On the Holliday junction resolvase RuvX from Planctomycetota, the minibinder described here covers a stretch of beta strand and the helices and loops flanking it. This surface mixes charged, aromatic and small nonpolar side chains, and two binder helices lie against it.

Target sequence: MNTDSDPHLLAVDLGLRTGLALYGPTGRLQSYRSKHFSSLRVLRRGIASILRESPPLGWIWIEGGGEIAEAWAKHAGLHKIALHQIQASDWRVGLMLPRQQRNASVAKREAGGLARKVIEWSGAPRPKGPLRHDAAEAILIGLHGVHSVGLLRTMPEL

Starting binder sequence: MLDSMLEAIQAFKRDFLGYARARPERVDIVIRTSRSTHRLYAKSLRRLRRDGSITAAEFRSATRAVGAIFDAVDRRLLAIRRAYRAQ

In silico complex, binder last:
Amino acid sequence: MNTDSDPHLLAVDLGLRTGLALYGPTGRLQSYRSKHFSSLRVLRRGIASILRESPPLGWIWIEGGGEIAEAWAKHAGLHKIALHQIQASDWRVGLMLPRQQRNASVAKREAGGLARKVIEWSGAPRPKGPLRHDAAEAILIGLHGVHSVGLLRTMPEL
Amino acid sequence: MLDSMLEAIQAFKRDFLGYARARPERVDIVIRTSRSTHRLYAKSLRRLRRDGSITAAEFRSATRAVGAIFDAVDRRLLAIRRAYRAQ
Repeated sequence: MNTDSDPHLLAVDLGLRTGLALYGPTGRLQSYRSKHFSSLRVLRRGIASILRESPPLGWIWIEGGGEIAEAWAKHAGLHKIALHQIQASDWRVGLMLPRQQRNASVAKREAGGLARKVIEWSGAPRPKGPLRHDAAEAILIGLHGVHSVGLLRTMPEL
Repeated sequence: MLDSMLEAIQAFKRDFLGYARARPERVDIVIRTSRSTHRLYAKSLRRLRRDGSITAAEFRSATRAVGAIFDAVDRRLLAIRRAYRAQ
């Protein structure tokens, strides 16, 4: 039986509007949110805050690049947390049919639907309003992550 | 900071090689993720050098160490892919 001291996985859809999804040691989604940072400077301080307030993390999984990704890599290194940088196609190939990935618009709509199914499958709190796209993306990044690191042996049928 | 970074990369190596061995049908995704993550660490080291946060000697040493880890991961992932494709 996993405990609060067992490693968690944090998934992040990068951007000044940041999607966050926290997965527990059982490979199930525990929480998710969308957080807006007004600038890169504020975001850099925000990363430190997020990591300080998180349960012990074994992994951080990010999608995105640039200076924001470099900032996450720096903080992950400072905290000895393994960091994985992926592209959207990496998680989509396991969850979407080719036609669902035909263009970015279609893939974004399908991601929202799949993320809601993950919330339901995990027993995580339902969203109180519309599910923000960055949170939805973070949820799917995290599902791929927990499967990849072995917290979840079998991908759910969604 | 540099020692912590290398420790984090060793953890990455262990997890990803384990996953690719267990799920060789997904090895192409693992290869892409490994190469992308390597590029990210290389960029981060260049910025640290440019900003003066690390010395030239530290930059060369860290670049070499990070490269060695990711090159070893890449070689092993390519071997897993070859074995899987031969079945």

Every structure and every verdict on binding here is a computed prediction, not a measurement. Each step edits the parent, meaning the best design so far. Edited residues belong to the binder, and the partners they touch belong to the target.

## Step 1: Positions 1 and 32

The edits are methionine 1 to isoleucine and arginine 32 to tyrosine. Met1 rests on Leu78, and Arg32 forms a salt bridge with Asp90. The pair is predicted to impair binding. No reliable bound structure emerges, so losing the charge pair is only a plausible cause.

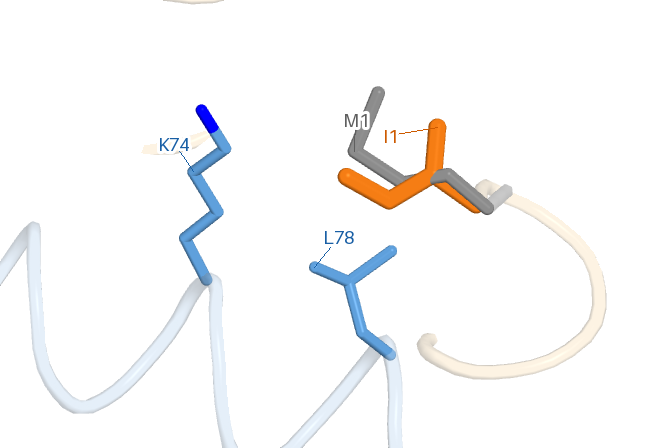
Methionine 1 (gray) to isoleucine (orange), overlaid on the parent's pose near target Lys74 and Leu78 (blue). The close-ups each come from a single predicted structure, whose polar contacts are dashed; the text follows the consensus of the predictions, so the two can differ.

## Step 2: Positions 4 and 40

Serine 4 to aspartate comes with leucine 40 to alanine. Ser4 touches Lys80, while Leu40 nestles among Ala69, Glu70, Ala73 and Gln85. These edits are expected to reduce affinity. The binder's placement becomes uncertain, perhaps because alanine leaves that patch unfilled.

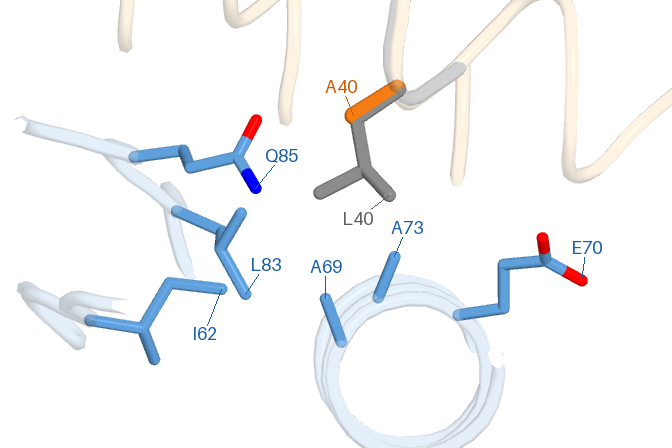
Leucine 40 to alanine, overlaid near target Ala69, Ala73 and Gln85.

## Step 3: Positions 7 and 23

Glutamate 7 to histidine is paired with arginine 23 to lysine. Glu7 makes a salt bridge with Lys80, and Arg23, in a loop, hydrogen-bonds to His147 and the Arg153 backbone. Together they are predicted to impair binding. With no dependable pose, either set of polar contacts could be responsible.

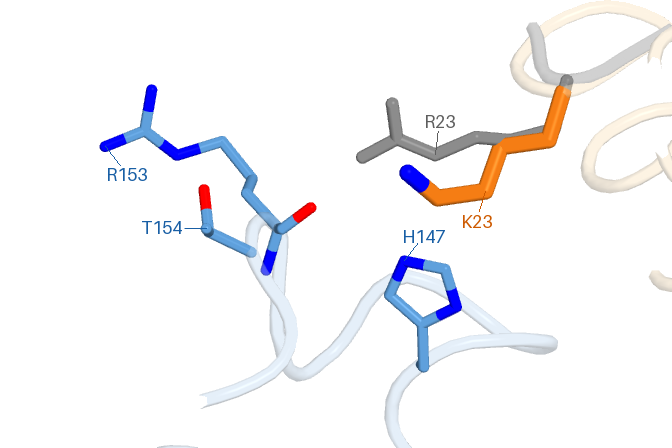
Arginine 23 to lysine, overlaid near target His147 and Arg153.

## Step 4: Position 40

Leucine 40 to isoleucine alone alters the side chain facing Ala69, Glu70, Ala73 and Gln85. The swap is expected to reduce affinity, and its contacts cannot be assigned. The two residues are equal in size, so shape probably matters: isoleucine branches nearer the backbone and suits a helix less well.

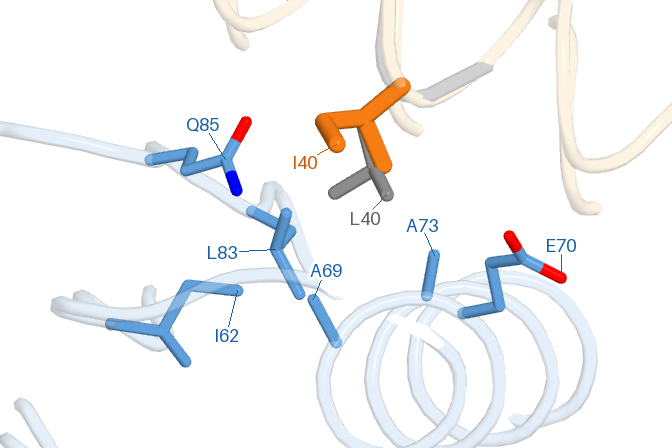
Leucine 40 to isoleucine, overlaid near target Ala69, Glu70 and Ala73.

## Step 5: Position 23

Arginine 23 to alanine changes the partner of His147 and Arg153. This single edit is predicted to impair binding. No trustworthy pose results, but a methyl side chain cannot hydrogen-bond, suggesting that arginine's long polar reach helps secure the loop.

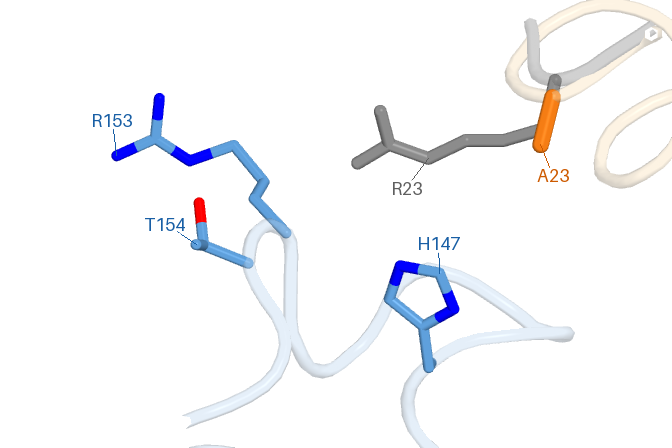
Arginine 23 to alanine, overlaid near target His147 and Arg153.

## Step 6: Positions 8 and 40

Alanine 8 to valine, against Lys80, accompanies leucine 40 to tyrosine, on the patch around Ala73. The combination is expected to reduce affinity. The binding mode is unresolved, and either larger side chain might crowd the interface.

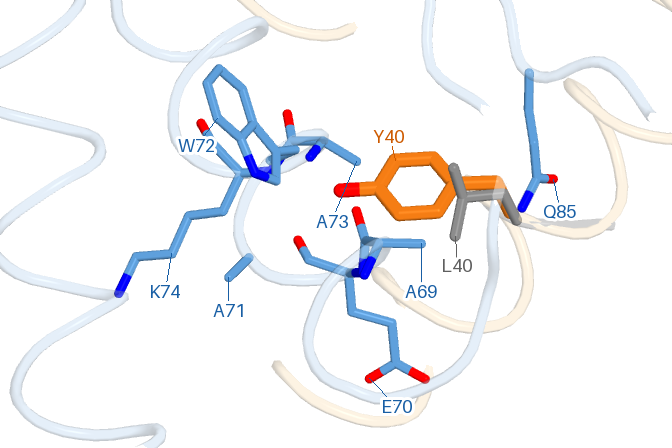
Leucine 40 to tyrosine, overlaid near target Glu70, Ala73 and Lys74.

## Step 7: Position 11

Alanine 11 to glutamate changes a first-helix residue that grazes Ala82. It is predicted to impair binding, and no clear pose remains. A longer, charged side chain may be costly to fit beside this nonpolar strand residue.

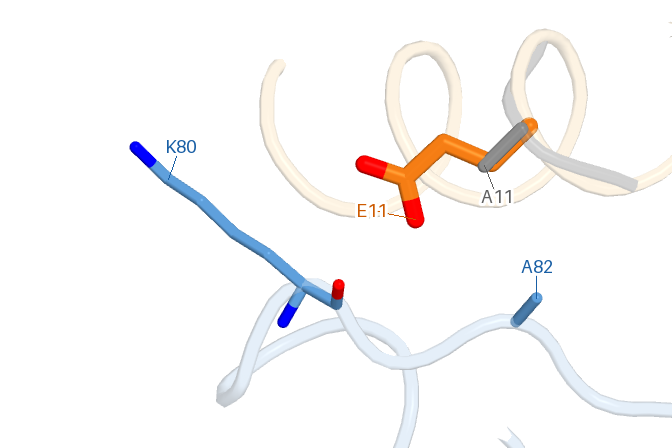
Alanine 11 to glutamate, overlaid near target Lys80 and Ala82.

## Step 8: Positions 8 and 29

Here alanine 8 to arginine joins isoleucine 29 to lysine. Ala8 lies against Lys80, and Ile29 against Asp90. The edits are expected to reduce affinity, leaving the starting design as the parent. The new contacts are unknown, though arginine might be repelled by Lys80.

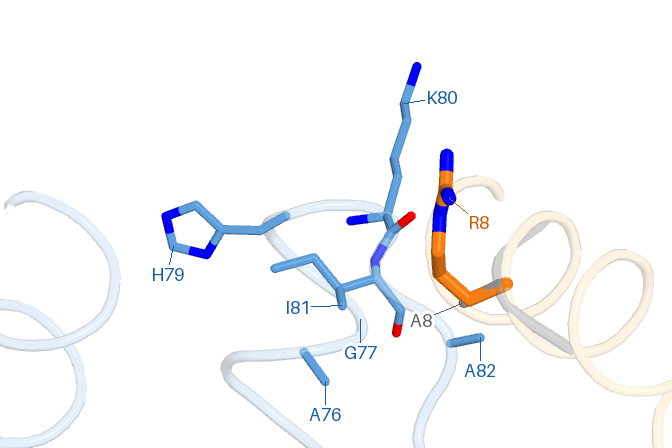
Alanine 8 to arginine, overlaid near target Lys80 and Ile81.

## Step 9: Positions 19 and 44

The edits are tyrosine 19 to methionine and serine 44 to phenylalanine. Tyr19 hydrogen-bonds to His147 and touches Ser148, whereas Ser44 has no stable partner. The pair is predicted to improve binding greatly, and this variant becomes the parent.

Met19 lies against Trp61 and Ser148, and Phe44 covers Glu70 and Lys74. Binder Phe12 gains contact with Ala82 and Leu83, while binder Phe16 leaves Trp61. Flexible methionine may fit the tryptophan ring well, and phenylalanine may shield the hydrocarbon stems of the charged residues. Their contributions cannot be separated.

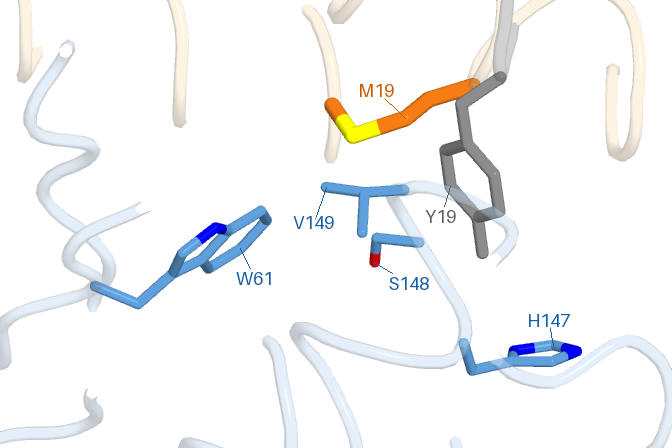
Tyrosine 19 to methionine, with target Trp61, His147 and Ser148.

## Step 10: Position 16

Phenylalanine 16 to leucine alters a first-helix contact with His84. The edit is expected to enhance affinity and is carried forward. Leu16 only brushes His84, but binder Asp15 gains a hydrogen bond to it, while binder Thr33 loses Ile86. The smaller side chain possibly lets its neighbor approach the histidine.

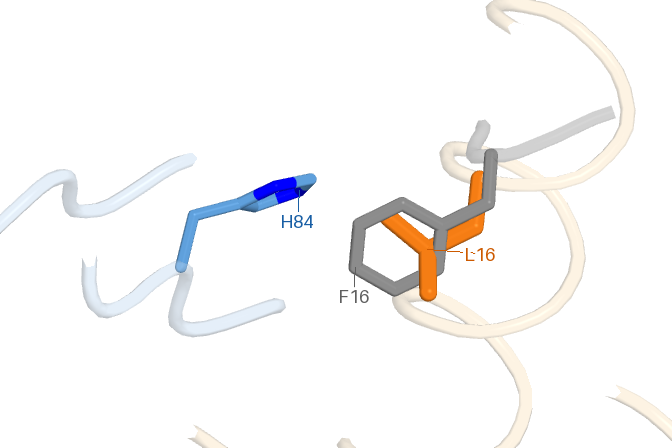
Phenylalanine 16 to leucine, beside target His84.

## Step 11: Positions 7 and 40

Glutamate 7 to leucine comes with leucine 40 to phenylalanine. Glu7 pairs with Lys80, and Leu40 occupies the patch around Ala73. These edits are predicted to impair binding severely, with no credible pose. A lost salt bridge, an oversized ring or both could explain it.

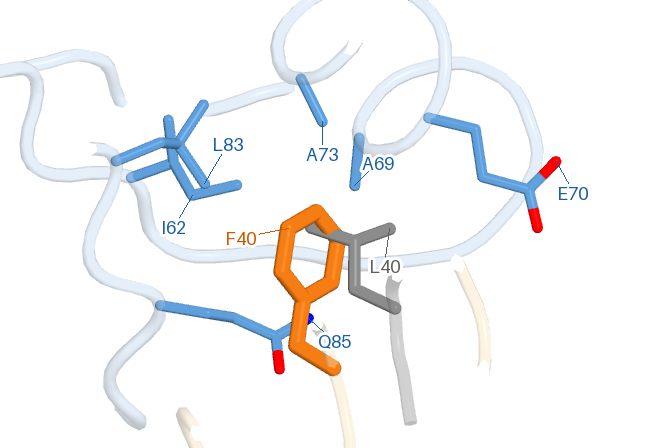
Leucine 40 to phenylalanine, with target Ala69, Ala73 and Gln85.

## Step 12: Positions 15 and 44

Aspartate 15 to valine accompanies phenylalanine 44 to tryptophan. Asp15 hydrogen-bonds to Trp59 and His84, and Phe44 leans on Lys74. The combination is expected to reduce affinity sharply. Val15 still touches both partners but cannot hydrogen-bond to them, while Trp44 keeps Lys74. The missing bonds are a likely cause, although tryptophan's bulk may contribute.

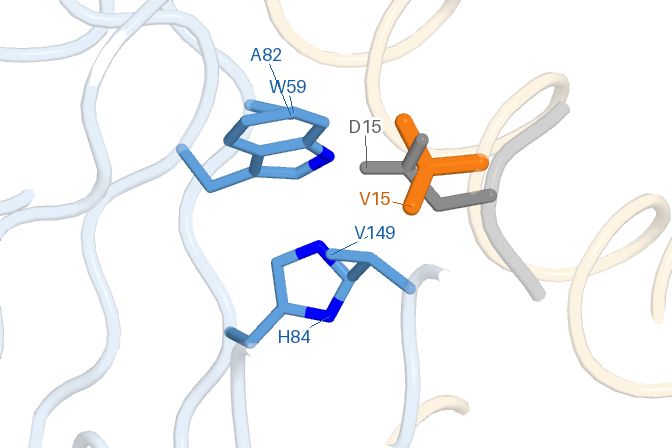
Aspartate 15 to valine, with target Trp59 and His84.

## Step 13: Position 43

Lysine 43 to arginine changes a second-helix residue that scarcely reaches Glu70. Predicted binding is essentially unchanged, so the parent stays. Arg43 forms a salt bridge with Glu70, whose benefit may be offset by the cost of displacing water.

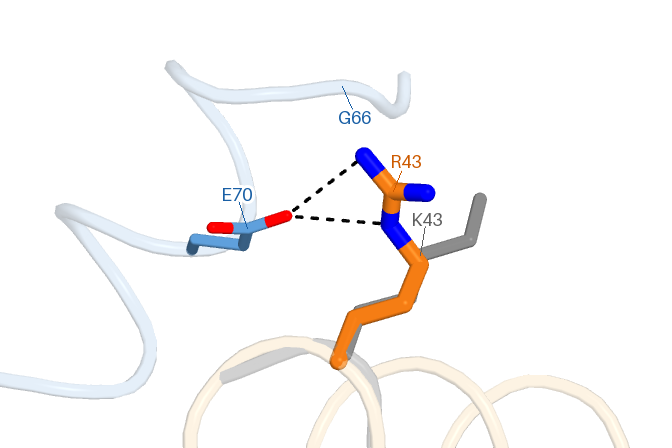
Lysine 43 to arginine, near target Gly66 and Glu70.

## Step 14: Position 7

Glutamate 7 to aspartate shortens the acid paired with Lys80. Affinity is expected to stay about level, and the edit is not kept. Asp7 preserves the salt bridge, presumably because the flexible lysine accommodates either length.

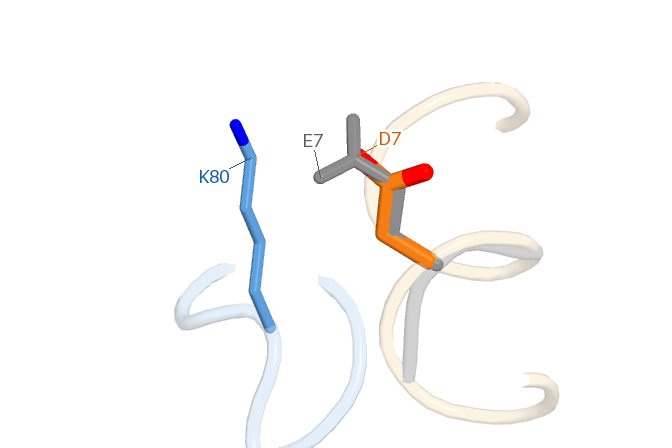
Glutamate 7 to aspartate, beside target Lys80.

## Step 15: Position 8

Alanine 8 to glycine removes a methyl group resting on Lys80. This is predicted to impair binding. Gly8 merely skims Lys80, Ile81 and Ala82, although binder Met5 gains a backbone hydrogen bond with Gly77. Glycine probably sacrifices both packing and helix stability.

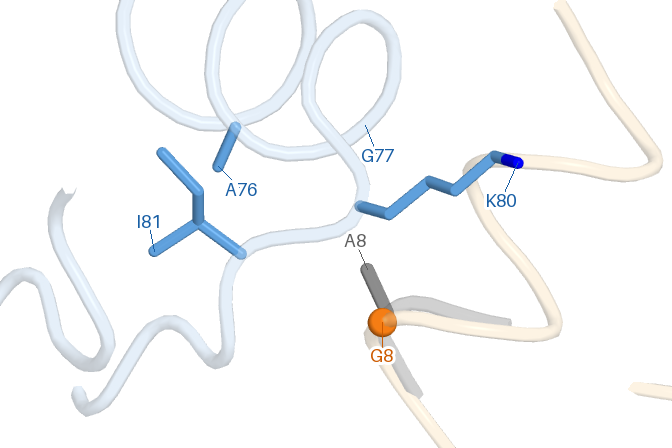
Alanine 8 to glycine, near target Gly77, Lys80 and Ile81.

## Step 16: Positions 19 and 23

Methionine 19 to lysine joins arginine 23 to histidine. Met19 contacts Trp61 and Ser148, and Arg23 hydrogen-bonds to the side chain and backbone of His147. The pair is expected to reduce affinity substantially. Lys19 keeps Ser148 but loses Trp61, and His23 touches His147 without hydrogen bonds. Either loss could matter.

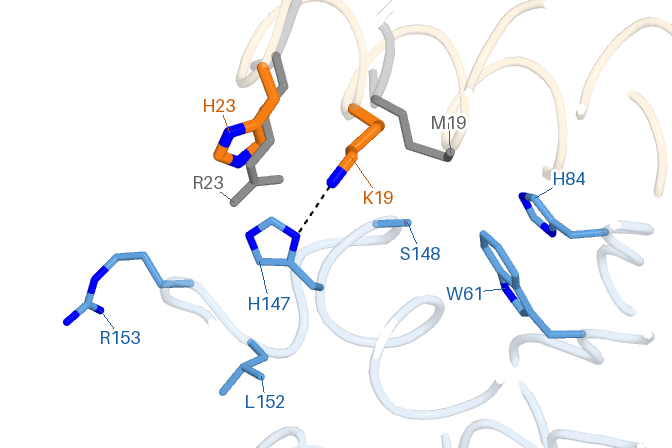
Methionine 19 to lysine and arginine 23 to histidine, with target Trp61, His147 and Ser148.

## Step 17: Positions 4 and 12

Serine 4 to proline comes with phenylalanine 12 to alanine. Ser4 touches Lys80 and hydrogen-bonds to the Gly77 backbone, while Phe12 lies on Leu83 and His84. Together they are predicted to improve binding, and both enter the parent.

Pro4 rests on Leu78 and Lys80. Ala12 hardly reaches the strand, but binder Leu16 and Met19 now meet His84, and binder Thr33 regains Ile86. Proline is often tolerated at a helix's start, and removing the ring may let the helix settle closer. Neither edit is tested alone.

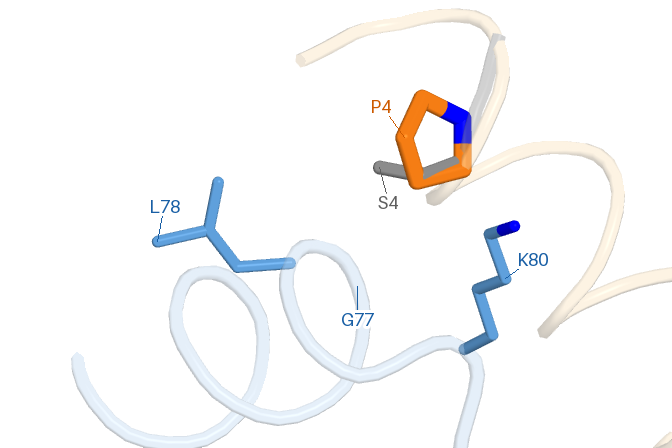
Serine 4 to proline, with target Gly77, Leu78 and Lys80.

## Step 18: Positions 43 and 44

Lysine 43 to arginine is combined with phenylalanine 44 to leucine. Lys43 grazes Glu70, and Phe44 covers Glu70 and Lys74. Expected affinity is about the same, so neither edit is kept. Arg43 again pairs with Glu70, and Leu44 contacts Glu70, Ala73 and Lys74, suggesting that an aromatic ring is not essential here.

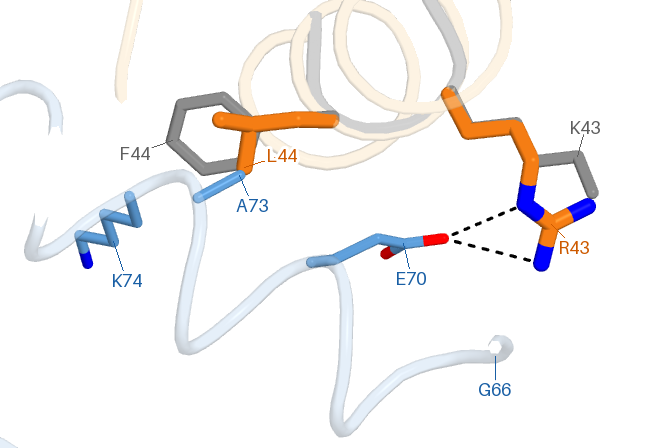
Lysine 43 to arginine and phenylalanine 44 to leucine, with target Glu70, Ala73 and Lys74.

## What this surface favors

The best design overall is that of step 17, which differs from the start by Pro4, Ala12, Leu16, Met19 and Phe44 and is predicted to bind far better.

Final sequence: MLDPMLEAIQAAKRDLLGMARARPERVDIVIRTSRSTHRLYAKFLRRLRRDGSITAAEFRSATRAVGAIFDAVDRRLLAIRRAYRAQ

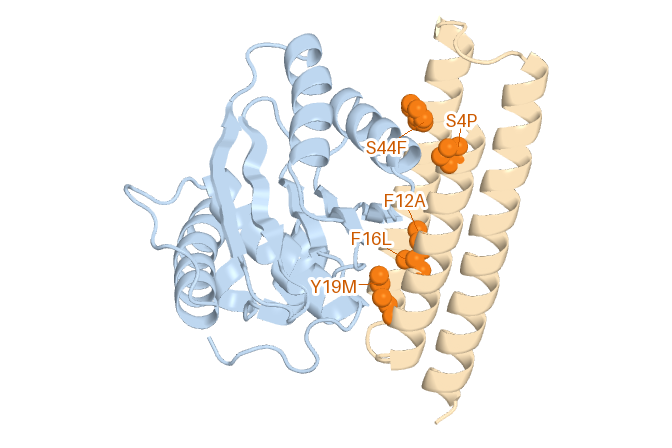
The final complex, with the target pale blue, the binder pale orange and side chains that differ from the start as orange spheres.

On the binder's first helix, the predictions favor an acid of either length at position 7 for target Lys80, and alanine at positions 8 and 11. They also favor Asp15 hydrogen-bonding to target Trp59 and His84, leucine over phenylalanine at 16, Met19 against target Trp61, and Pro4 together with Ala12. The evidence for positions 4, 12, 15 and 19 comes only from paired edits.

In the binder's loop, they favor Arg23 hydrogen-bonding to target His147 and the Arg153 backbone. On the second helix, they favor Leu40 against target Ala69 and Ala73, and probably a sizeable nonpolar residue at 44 across target Glu70 and Lys74.

The predictions argue against reshaping binder Leu40, shortening binder Arg23, or placing glycine at 8 or glutamate at 11. An extra salt bridge from position 43 brings no evident gain in predicted affinity.